The target is a BrnT family toxin from Thiorhodovibrio frisius.

Target sequence: MALNFEWDETKASSNRAKHGIDFDEAVTVFTDALAITIADPSHSREEARFIDVGLSVRCRLLVVVYTERGDNIRVISCRKATSAERKEYERAT

Starting nanobody, numbered sequentially along the chain rather than by an antibody scheme: QVQLVESGGGLVQAEGSLRLSCLVSGDVSSSATMGWYRQAPGKQREFVARIYHFGFTIYADSVRGRFTISKDNSKKTLYLQMGSLQPEDTAVYYCRLDYSLVYWGQGTQVTVSS

Predicted structure:
């Protein structure tokens, strides 16, 4: 039942510097039952990537890019959602 | 294009069971995340259950322990096993699929009589 997360600490640090978001917060979007999950087949040459648009525990709407690594979820990047992405999230809920 | 067709709804007495199905057609991989939502007359559509392509599931509190979401990738079908049904579960149930876009089915009516 529990999800296991992993990430590259160098990428986590650069993401925090660039976007102001800790990957520890990013992974909390997986508890948002109303999240939208998008597969990115156009860029999945060697490894499938997925995007969750969802609310974090700090009530921020985030866009989290991740891939699957066995039973783990590998976080690649995270940023705040755009206005267009927020509208899509609100329309789907 | 992706299309979702729900089935399995109907009239059932309280404490009864139903199994809803949602058949996915179109060019969609097994990596799609799917879920069920419902809407009673005069109310907003509400979340019921969600299953990620990697098997993680989330349920609304009102159905936890009574409903089970599952999918069969070989049949491209999402299921909702509903048990211990109550009149409050009466609604149109919609299948949702998240892939390149968010897709919705047309819904199937579930009516629970006392």
């Amino acid at each position: 039942m529990a999800l296991n997360f992993e990430w590259d600490e160098t990428k986590a640090s650069s993401n925090r510097a660039k976007h102001g978001i800790d990957f520890d917060e990013a992974v909390t979007v997986f508890t948002d039952a109303l999240a939208i999950t998008i597969a990115d087949p156009s860029h999945s040459r060697e490894e499938a990537r997925f995007i969750d648009v969802g609310l974090s525990v700090r009530c921020r709407l985030l866009v989290v890019v991740y891939t699957e690594r066995g039973d783990n979820i590998r976080v690649i990047s995270c940023r705040k959602a755009t206005s267009a992405e927020r509208k899509e999230y609100e329309r789907a809920t | 294009q992706v299309q979702l067709v729900e089935s399995g709804g109907g009239l059932v007495q309280a404490e009864g069971s139903l199994r809803l199905s949602c058949l996915v057609s179109g060019d969609v991989s097994s990596s799609a995340t799917m879920g069920w939502y419902r809407q009673a007359p005069g109310k907003q559509r509400e979340f019921v259950a969600r299953i990620y392509h990697f098997g993680f599931t989330i349920y609304a509190d009102s159905v936890r322990g009574r409903f089970t979401i599952s999918k069969d990738n070989s049949k491209k079908t999402l299921y909702l096993q509903m048990g211990s049904l109550q009149p409050e579960d009466t609604a149109v149930y919609y299948c949702r699929l998240d892939y390149s876009l968010v897709y919705w089915g047309q819904g199937t009516q579930v009516t629970v009589s006392s």

Every structure and every effect on binding described here comes from computation, not experiment.

The first round makes the mutation F54I in the nanobody's CDR2, and predicted binding is weaker. The original Phe54 lies against the target's Leu3, Phe30, Glu68 and Ile73, a mostly hydrophobic patch. The isoleucine variant has no reliable pose, so we can only infer that the smaller side chain covers this patch less well. Phe54 stays.

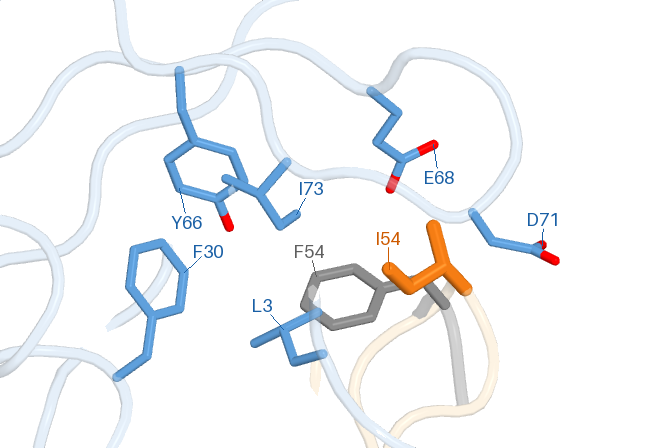
F54I beside target Leu3, Phe30, Glu68 and Ile73, with the old side chain gray, the new one orange and target residues blue. These views use one predicted model apiece and draw its polar contacts as dashes; the description keeps to bonds found in a majority of the models.

With Y52V, F56L and R96F together, the modelled interface deteriorates sharply. In CDR2, Tyr52 rests on the target's Phe30, Thr37 and Asp52 and hydrogen-bonds to that aspartate, while Phe56 covers target Met1 and Leu3. Arg96 in CDR3 bonds to the toxin's backbone at Ala35 and Ala92. None of the replacement side chains can hydrogen-bond, but with no trustworthy pose the blame cannot be divided.

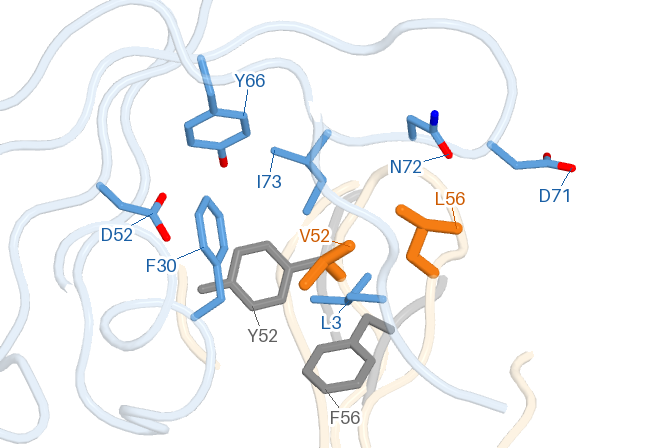
Y52V and F56L near target Leu3, Phe30 and Asp52.

Combining T33K, R96E and S100L also makes predicted binding much weaker. Thr33 in CDR1 sits against the target's Thr37, where a long lysine may not fit, and Ser100 in CDR3 only grazes target Ile38 and Ala39. Glutamate at 96 cannot donate to backbone carbonyls as arginine does. These are plausible reasons only, since the variant cannot be placed with confidence.

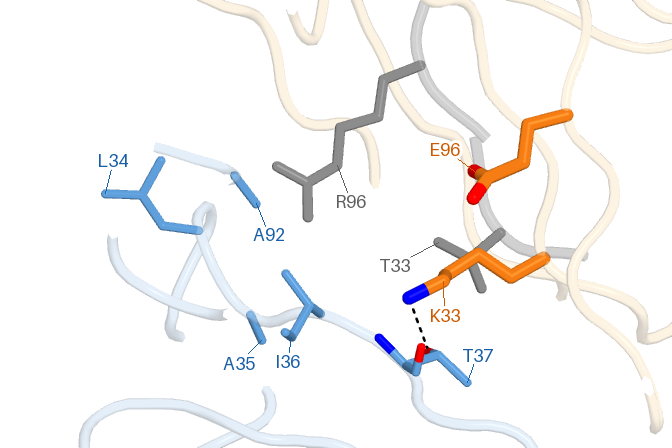
T33K and R96E near target Ala35, Thr37 and Ala92.

Y99F in CDR3 leaves predicted binding essentially unchanged. Either ring leans on the target's Ala39, which suggests that the hydroxyl adds little. The main-chain hydrogen bond to Ala39 drops out, while the nanobody's Val102 gains contact with target Ala92. The starting sequence remains the working design.

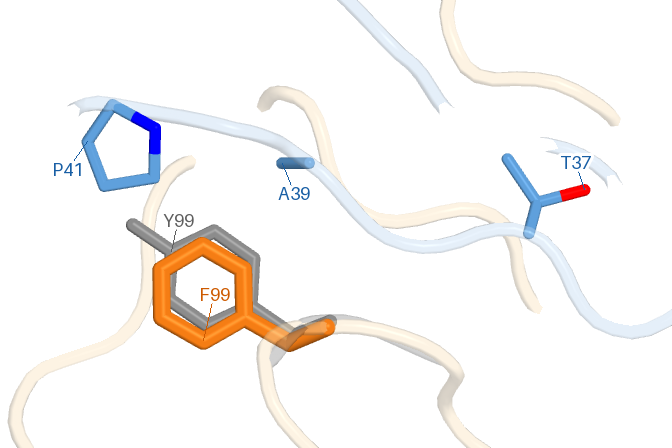
Y99F beside target Thr37, Ala39 and Pro41.

The next round brings S31F, D98Y and V102D, and predicted binding is reduced. Ser31 in CDR1 touches the target's Phe50. In CDR3, Asp98 lies along target Ile36 and Thr37, bonding to the Thr37 backbone, and Val102 also meets Ile36. No dependable pose emerges. A bulky ring in place of Asp98 and a charge next to the toxin's isoleucine could both be costly.

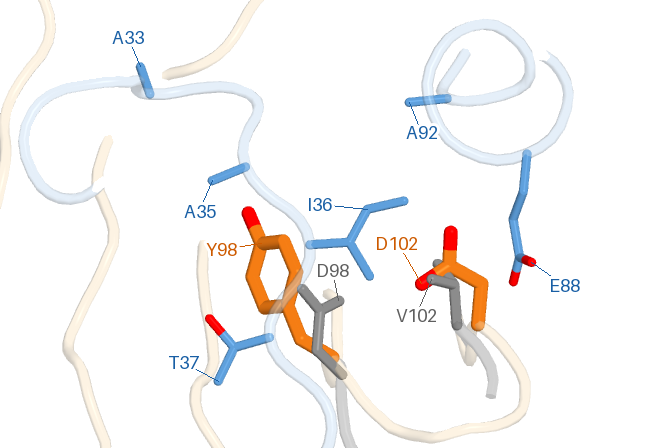
D98Y and V102D near target Ile36 and Thr37.

With S31L alone, the modelled interaction gets stronger. The partner is still the target's Phe50, but leucine offers that ring more nonpolar surface than serine does, which probably explains the gain. Leu31 joins the working design.

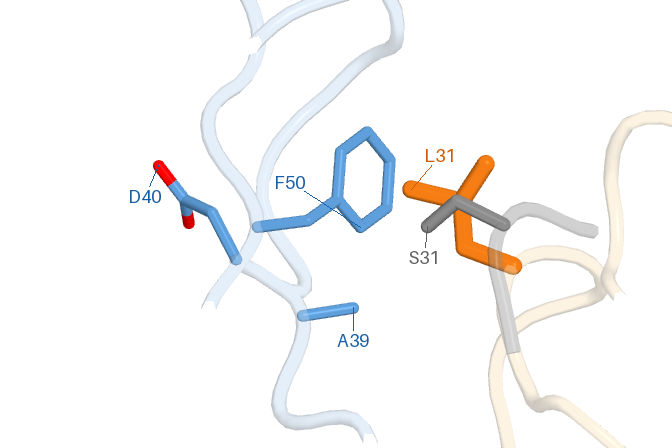
S31L beside target Ala39, Asp40 and Phe50.

I58L, in CDR2, improves predicted binding again. Ile58 sits against the target's Ala33, whereas leucine only brushes Phe30, Asp32 and Ala33 in this model. Such light contacts do not explain the improvement, but the mutation is carried forward.

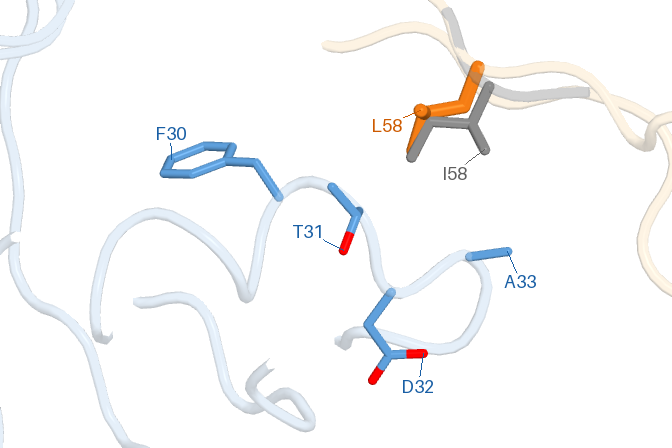
I58L beside target Phe30, Asp32 and Ala33.

F54I returns, now in the presence of Leu31 and Leu58, and predicted binding is far weaker. Where phenylalanine reaches the target's Leu3, Glu68 and Ile73, isoleucine keeps only Glu68. The nanobody's Phe56 picks up target Ala2, but its Tyr52 stops packing against target Thr37 and Asp52. Losing the ring seems to unsettle the neighbouring part of CDR2, and the working design keeps Phe54.

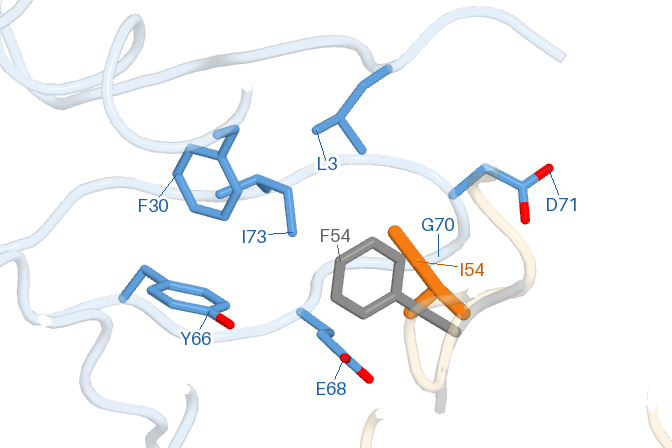
F54I near target Leu3, Glu68 and Ile73.

When F54I comes together with F56Y and L101R, the modelled interface improves. Ile54 gives up the target's Leu3 but lies against Glu68, Asp71, Asn72 and Ile73, and its backbone hydrogen-bonds to Glu68. Tyr56 trades target Met1 for Phe30, still covers Leu3, and bonds to the Phe30 backbone. Arg101 in CDR3 just skims target Ile38, where leucine had no lasting contact, and the nanobody's Leu31 now reaches target Pro41.

Since F54I is unfavorable alone, its effect apparently depends on its companions. Perhaps Tyr56 secures the Leu3–Phe30 patch and lets Ile54 settle nearby, although no variant separates its contribution from that of Arg101. All three mutations enter the working design.

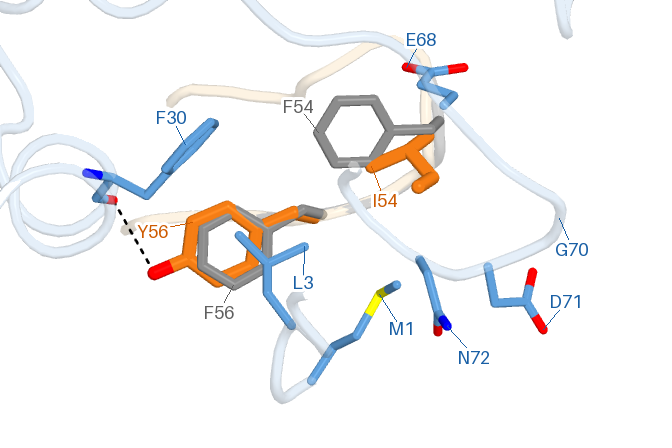
F54I and F56Y among target Leu3, Phe30, Glu68, Asp71 and Asn72.

Y52L, G55T and R101K together greatly reduce predicted binding. The nanobody's Gly55 and Arg101 have only glancing contacts, with target Met1 and Ile38 respectively, while Tyr52 supplies both a ring and a bond to target Asp52. The tyrosine is the obvious suspect, though the CDR2 turn may also need glycine's flexibility. There is no reliable pose to decide between them.

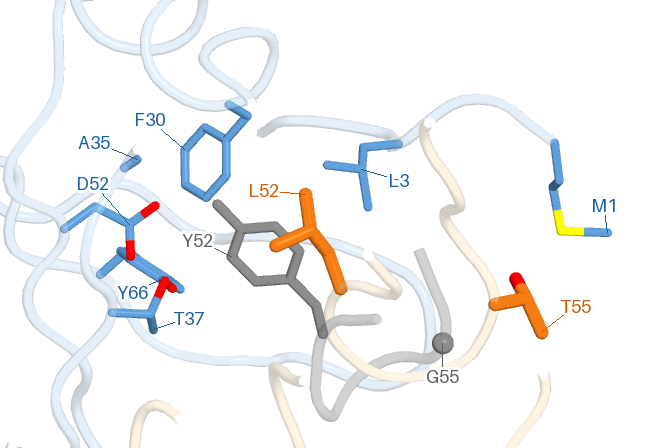
Y52L and G55T near target Met1, Phe30, Thr37 and Asp52.

With H53R in CDR2, the modelled interaction gets much weaker. His53 lies against the target's Phe50 and Glu68 and hydrogen-bonds to the glutamate. Arginine keeps both partners and forms a salt bridge with Glu68, while the nanobody's Ile54 and Ser100 gain target Leu3 and Pro41, respectively. However, Leu31 loses target Pro41 and Phe50, and Tyr52 loses target Thr37. The longer side chain appears to win its salt bridge at the expense of the surrounding packing, so His53 stays.

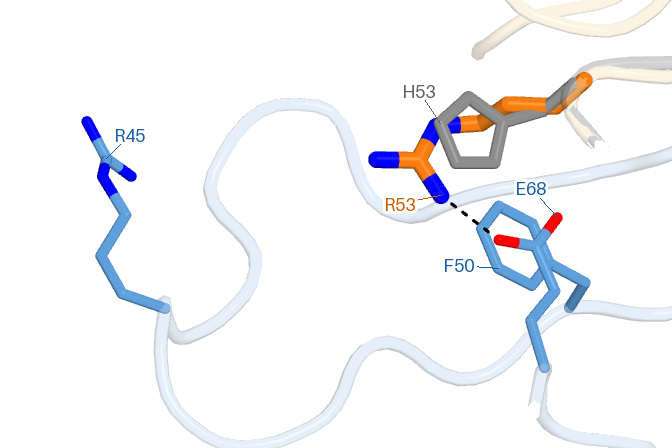
H53R beside target Arg45, Phe50 and Glu68.

The combination L31F, I54L and S100L causes a large drop in predicted binding. Phe31 holds the target's Phe50 but not Pro41, which Leu100 now touches. Leu54 still meets target Glu68, Asp71 and Ile73, but loses Asn72 and the backbone hydrogen bond to Glu68. Nearby, Tyr52 no longer packs on target Thr37 and Asp52, and Tyr56 loses its bond to target Phe30. CDR2 seems less well seated, though no one mutation can be singled out.

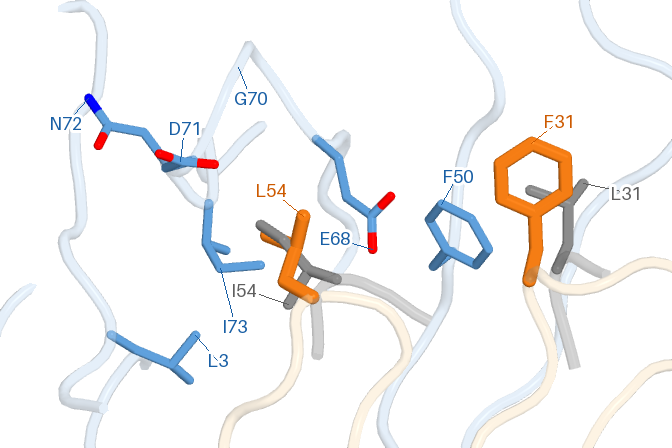
I54L and L31F near target Phe50, Glu68, Asn72 and Ile73.

R96W on its own leaves predicted binding far weaker. In the working design, Arg96 hydrogen-bonds to the backbone of the target's Ala35. The tryptophan variant finds no convincing pose, presumably because a rigid indole cannot reproduce the reach of a flexible arginine. This fits the earlier combinations carrying phenylalanine or glutamate here.

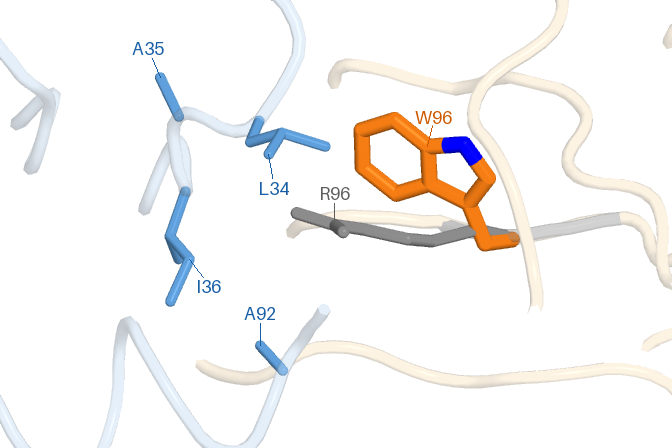
R96W laid onto the earlier design's pose, near target Ala35, Ile36 and Ala92.

After R50Y, Y52K and S100I, the modelled interface deteriorates markedly. Arg50 in CDR2 bonds to the target's Ala35 backbone and to Thr37, a span that tyrosine is unlikely to cover. Lys52 might pair with target Asp52 but has no ring to offer Phe30, and Ser100 had only slight contact with target Ile38 to lose. The pose is too uncertain to test these ideas.

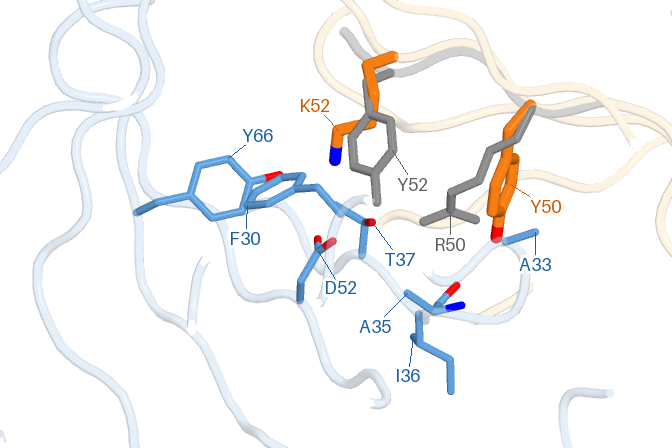
Y52K and R50Y laid onto the earlier design's pose, near target Phe30, Ala35, Thr37 and Asp52.

L31F, Y52S and I54F together make predicted binding much weaker. Serine is probably too short to replace Tyr52 against the target's Phe30 and Asp52. The other mutations put rings where Leu31 meets target Pro41 and Phe50 and where Ile54 lies along target Glu68 and Ile73. Phe54 was acceptable in earlier designs, and without a credible pose it cannot be blamed here.

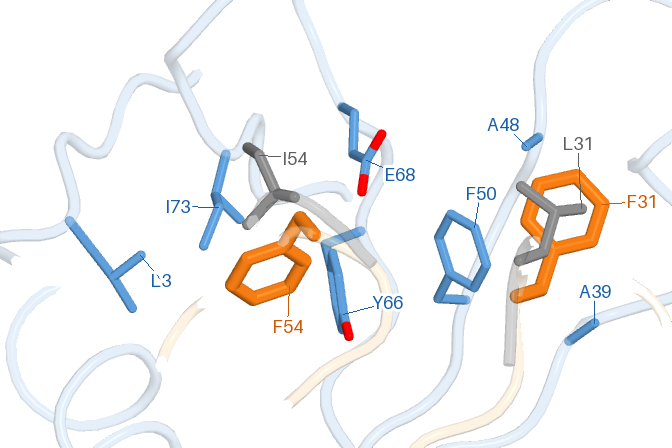
I54F and L31F near target Leu3, Phe50, Glu68 and Ile73.

With I54V, the modelled interaction gets considerably weaker. Valine is just one carbon smaller, yet it retains only the target's Glu68, losing Asp71, Asn72, Ile73 and the backbone hydrogen bond. The nanobody also loses Leu31's contact with target Pro41, Tyr52's packing on target Asp52 and Tyr56's bond to target Phe30. A new bond from framework Tyr37 to the toxin's Ala33 backbone does not compensate. In this setting, isoleucine's extra reach appears to help hold the loop in place.

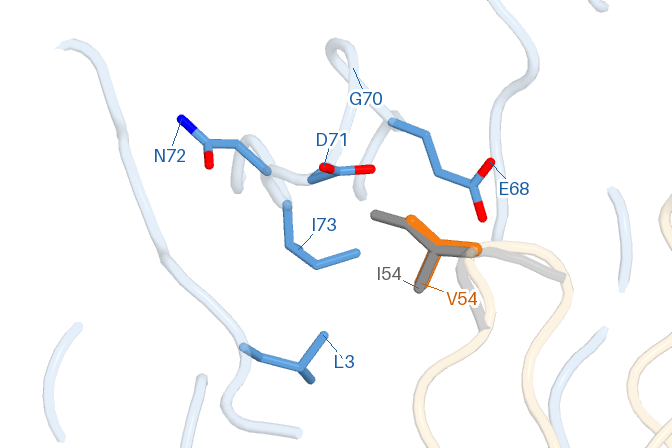
I54V beside target Glu68, Asp71, Asn72 and Ile73.

Y56A strongly reduces predicted binding. It removes both the ring that covers the target's Leu3 and Phe30 and the hydroxyl available to the Phe30 backbone, and the complex is no longer modelled with confidence. Tyr56 is evidently important, although alanine cannot tell us whether ring or hydroxyl matters more.

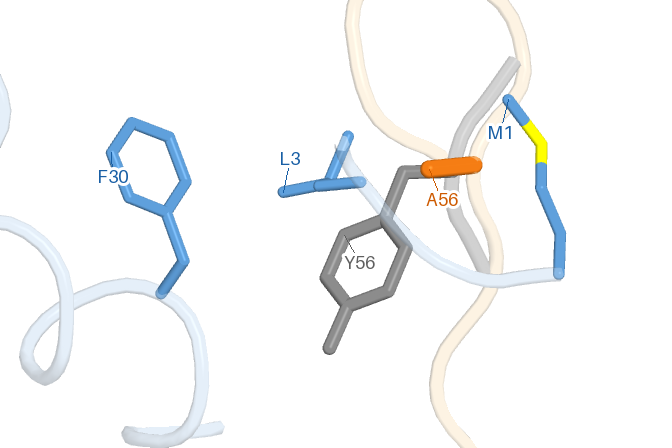
Y56A laid onto the earlier design's pose, near target Met1, Leu3 and Phe30.

With Y52M, Y56G and V102F, predicted binding is again far weaker. Both nanobody tyrosines that meet the target's Phe30 are gone, along with their hydrogen bonds, and a larger residue replaces Val102 against target Ile36. No reliable pose results. Judging from Y56A, stripping position 56 could be enough to explain this.

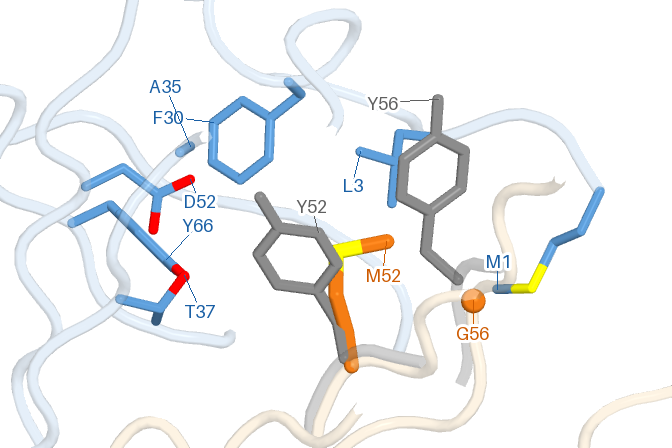
Y52M and Y56G laid onto the earlier design's pose, near target Leu3, Phe30 and Asp52.

Under D98N, the modelled interface deteriorates severely. Asp98 lies against the target's Thr37 and hydrogen-bonds to its backbone. Asparagine is nearly the same size but neutral, and its variant cannot be placed confidently. The carboxylate is probably the better acceptor for that backbone NH, so Asp98 is retained.

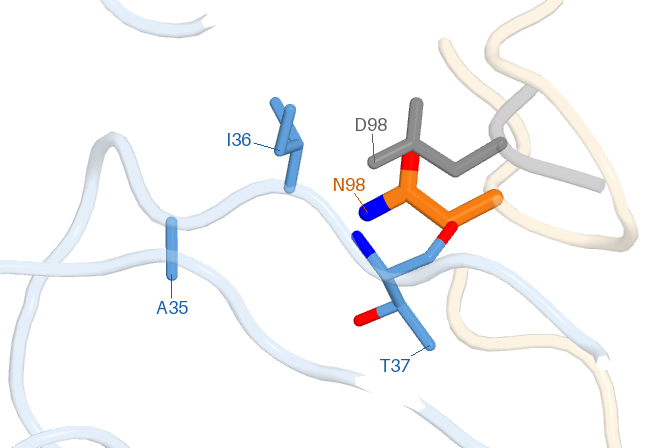
D98N beside target Ala35, Ile36 and Thr37.

The best design overall is the working design from round nine, carrying S31L, F54I, F56Y, I58L and L101R. Its interface is modelled with confidence, and its predicted binding is far stronger than that of the starting nanobody.

Final sequence: QVQLVESGGGLVQAEGSLRLSCLVSGDVSSLATMGWYRQAPGKQREFVARIYHIGYTLYADSVRGRFTISKDNSKKTLYLQMGSLQPEDTAVYYCRLDYSRVYWGQGTQVTVSS

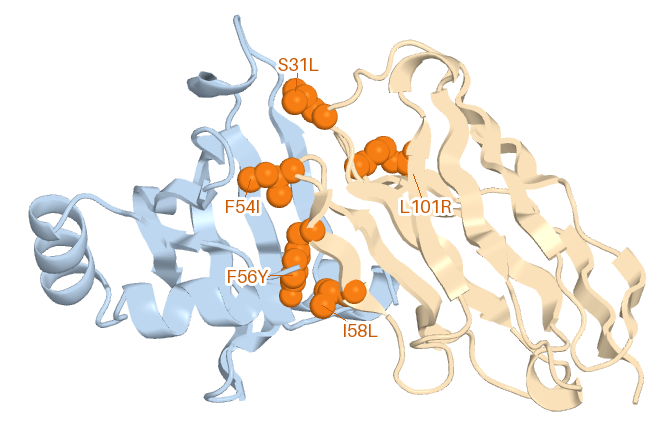
The whole final complex, with the target pale blue, the nanobody pale orange and side chains that differ from the start as orange spheres.

The predictions favor a binder that hydrogen-bonds to the toxin's exposed backbone from Ala35 to Ala39. On the nanobody, that means arginine at 96, aspartate at 98 and the main chain at 99, where tyrosine and phenylalanine do about equally well. Arg50 also contributes, though it is never tested alone. Around the target's Leu3, Phe30 and Asp52, they favor tyrosines at 52 and 56, each supplying a ring and a hydrogen bond. Every variant lacking Tyr52 fares much worse, always with other mutations present.

Beside target Glu68, the preference is for a compact histidine at 53 and isoleucine at 54, the latter only in the company of Tyr56 and Arg101. Leucine suits position 31, against target Pro41 and Phe50, and position 58, by target Ala33. Thr33, Phe47 and Val102 complete the nanobody's packing against target Thr37, Ala33 and Ile36, respectively.

The models argue against removing the CDR2 tyrosines, replacing Arg96, neutralizing Asp98, shortening Ile54, or adding a salt bridge at 53 that costs nearby packing. On this target, a side chain seems to earn its place as much by keeping its neighbours seated as by the contacts it makes itself.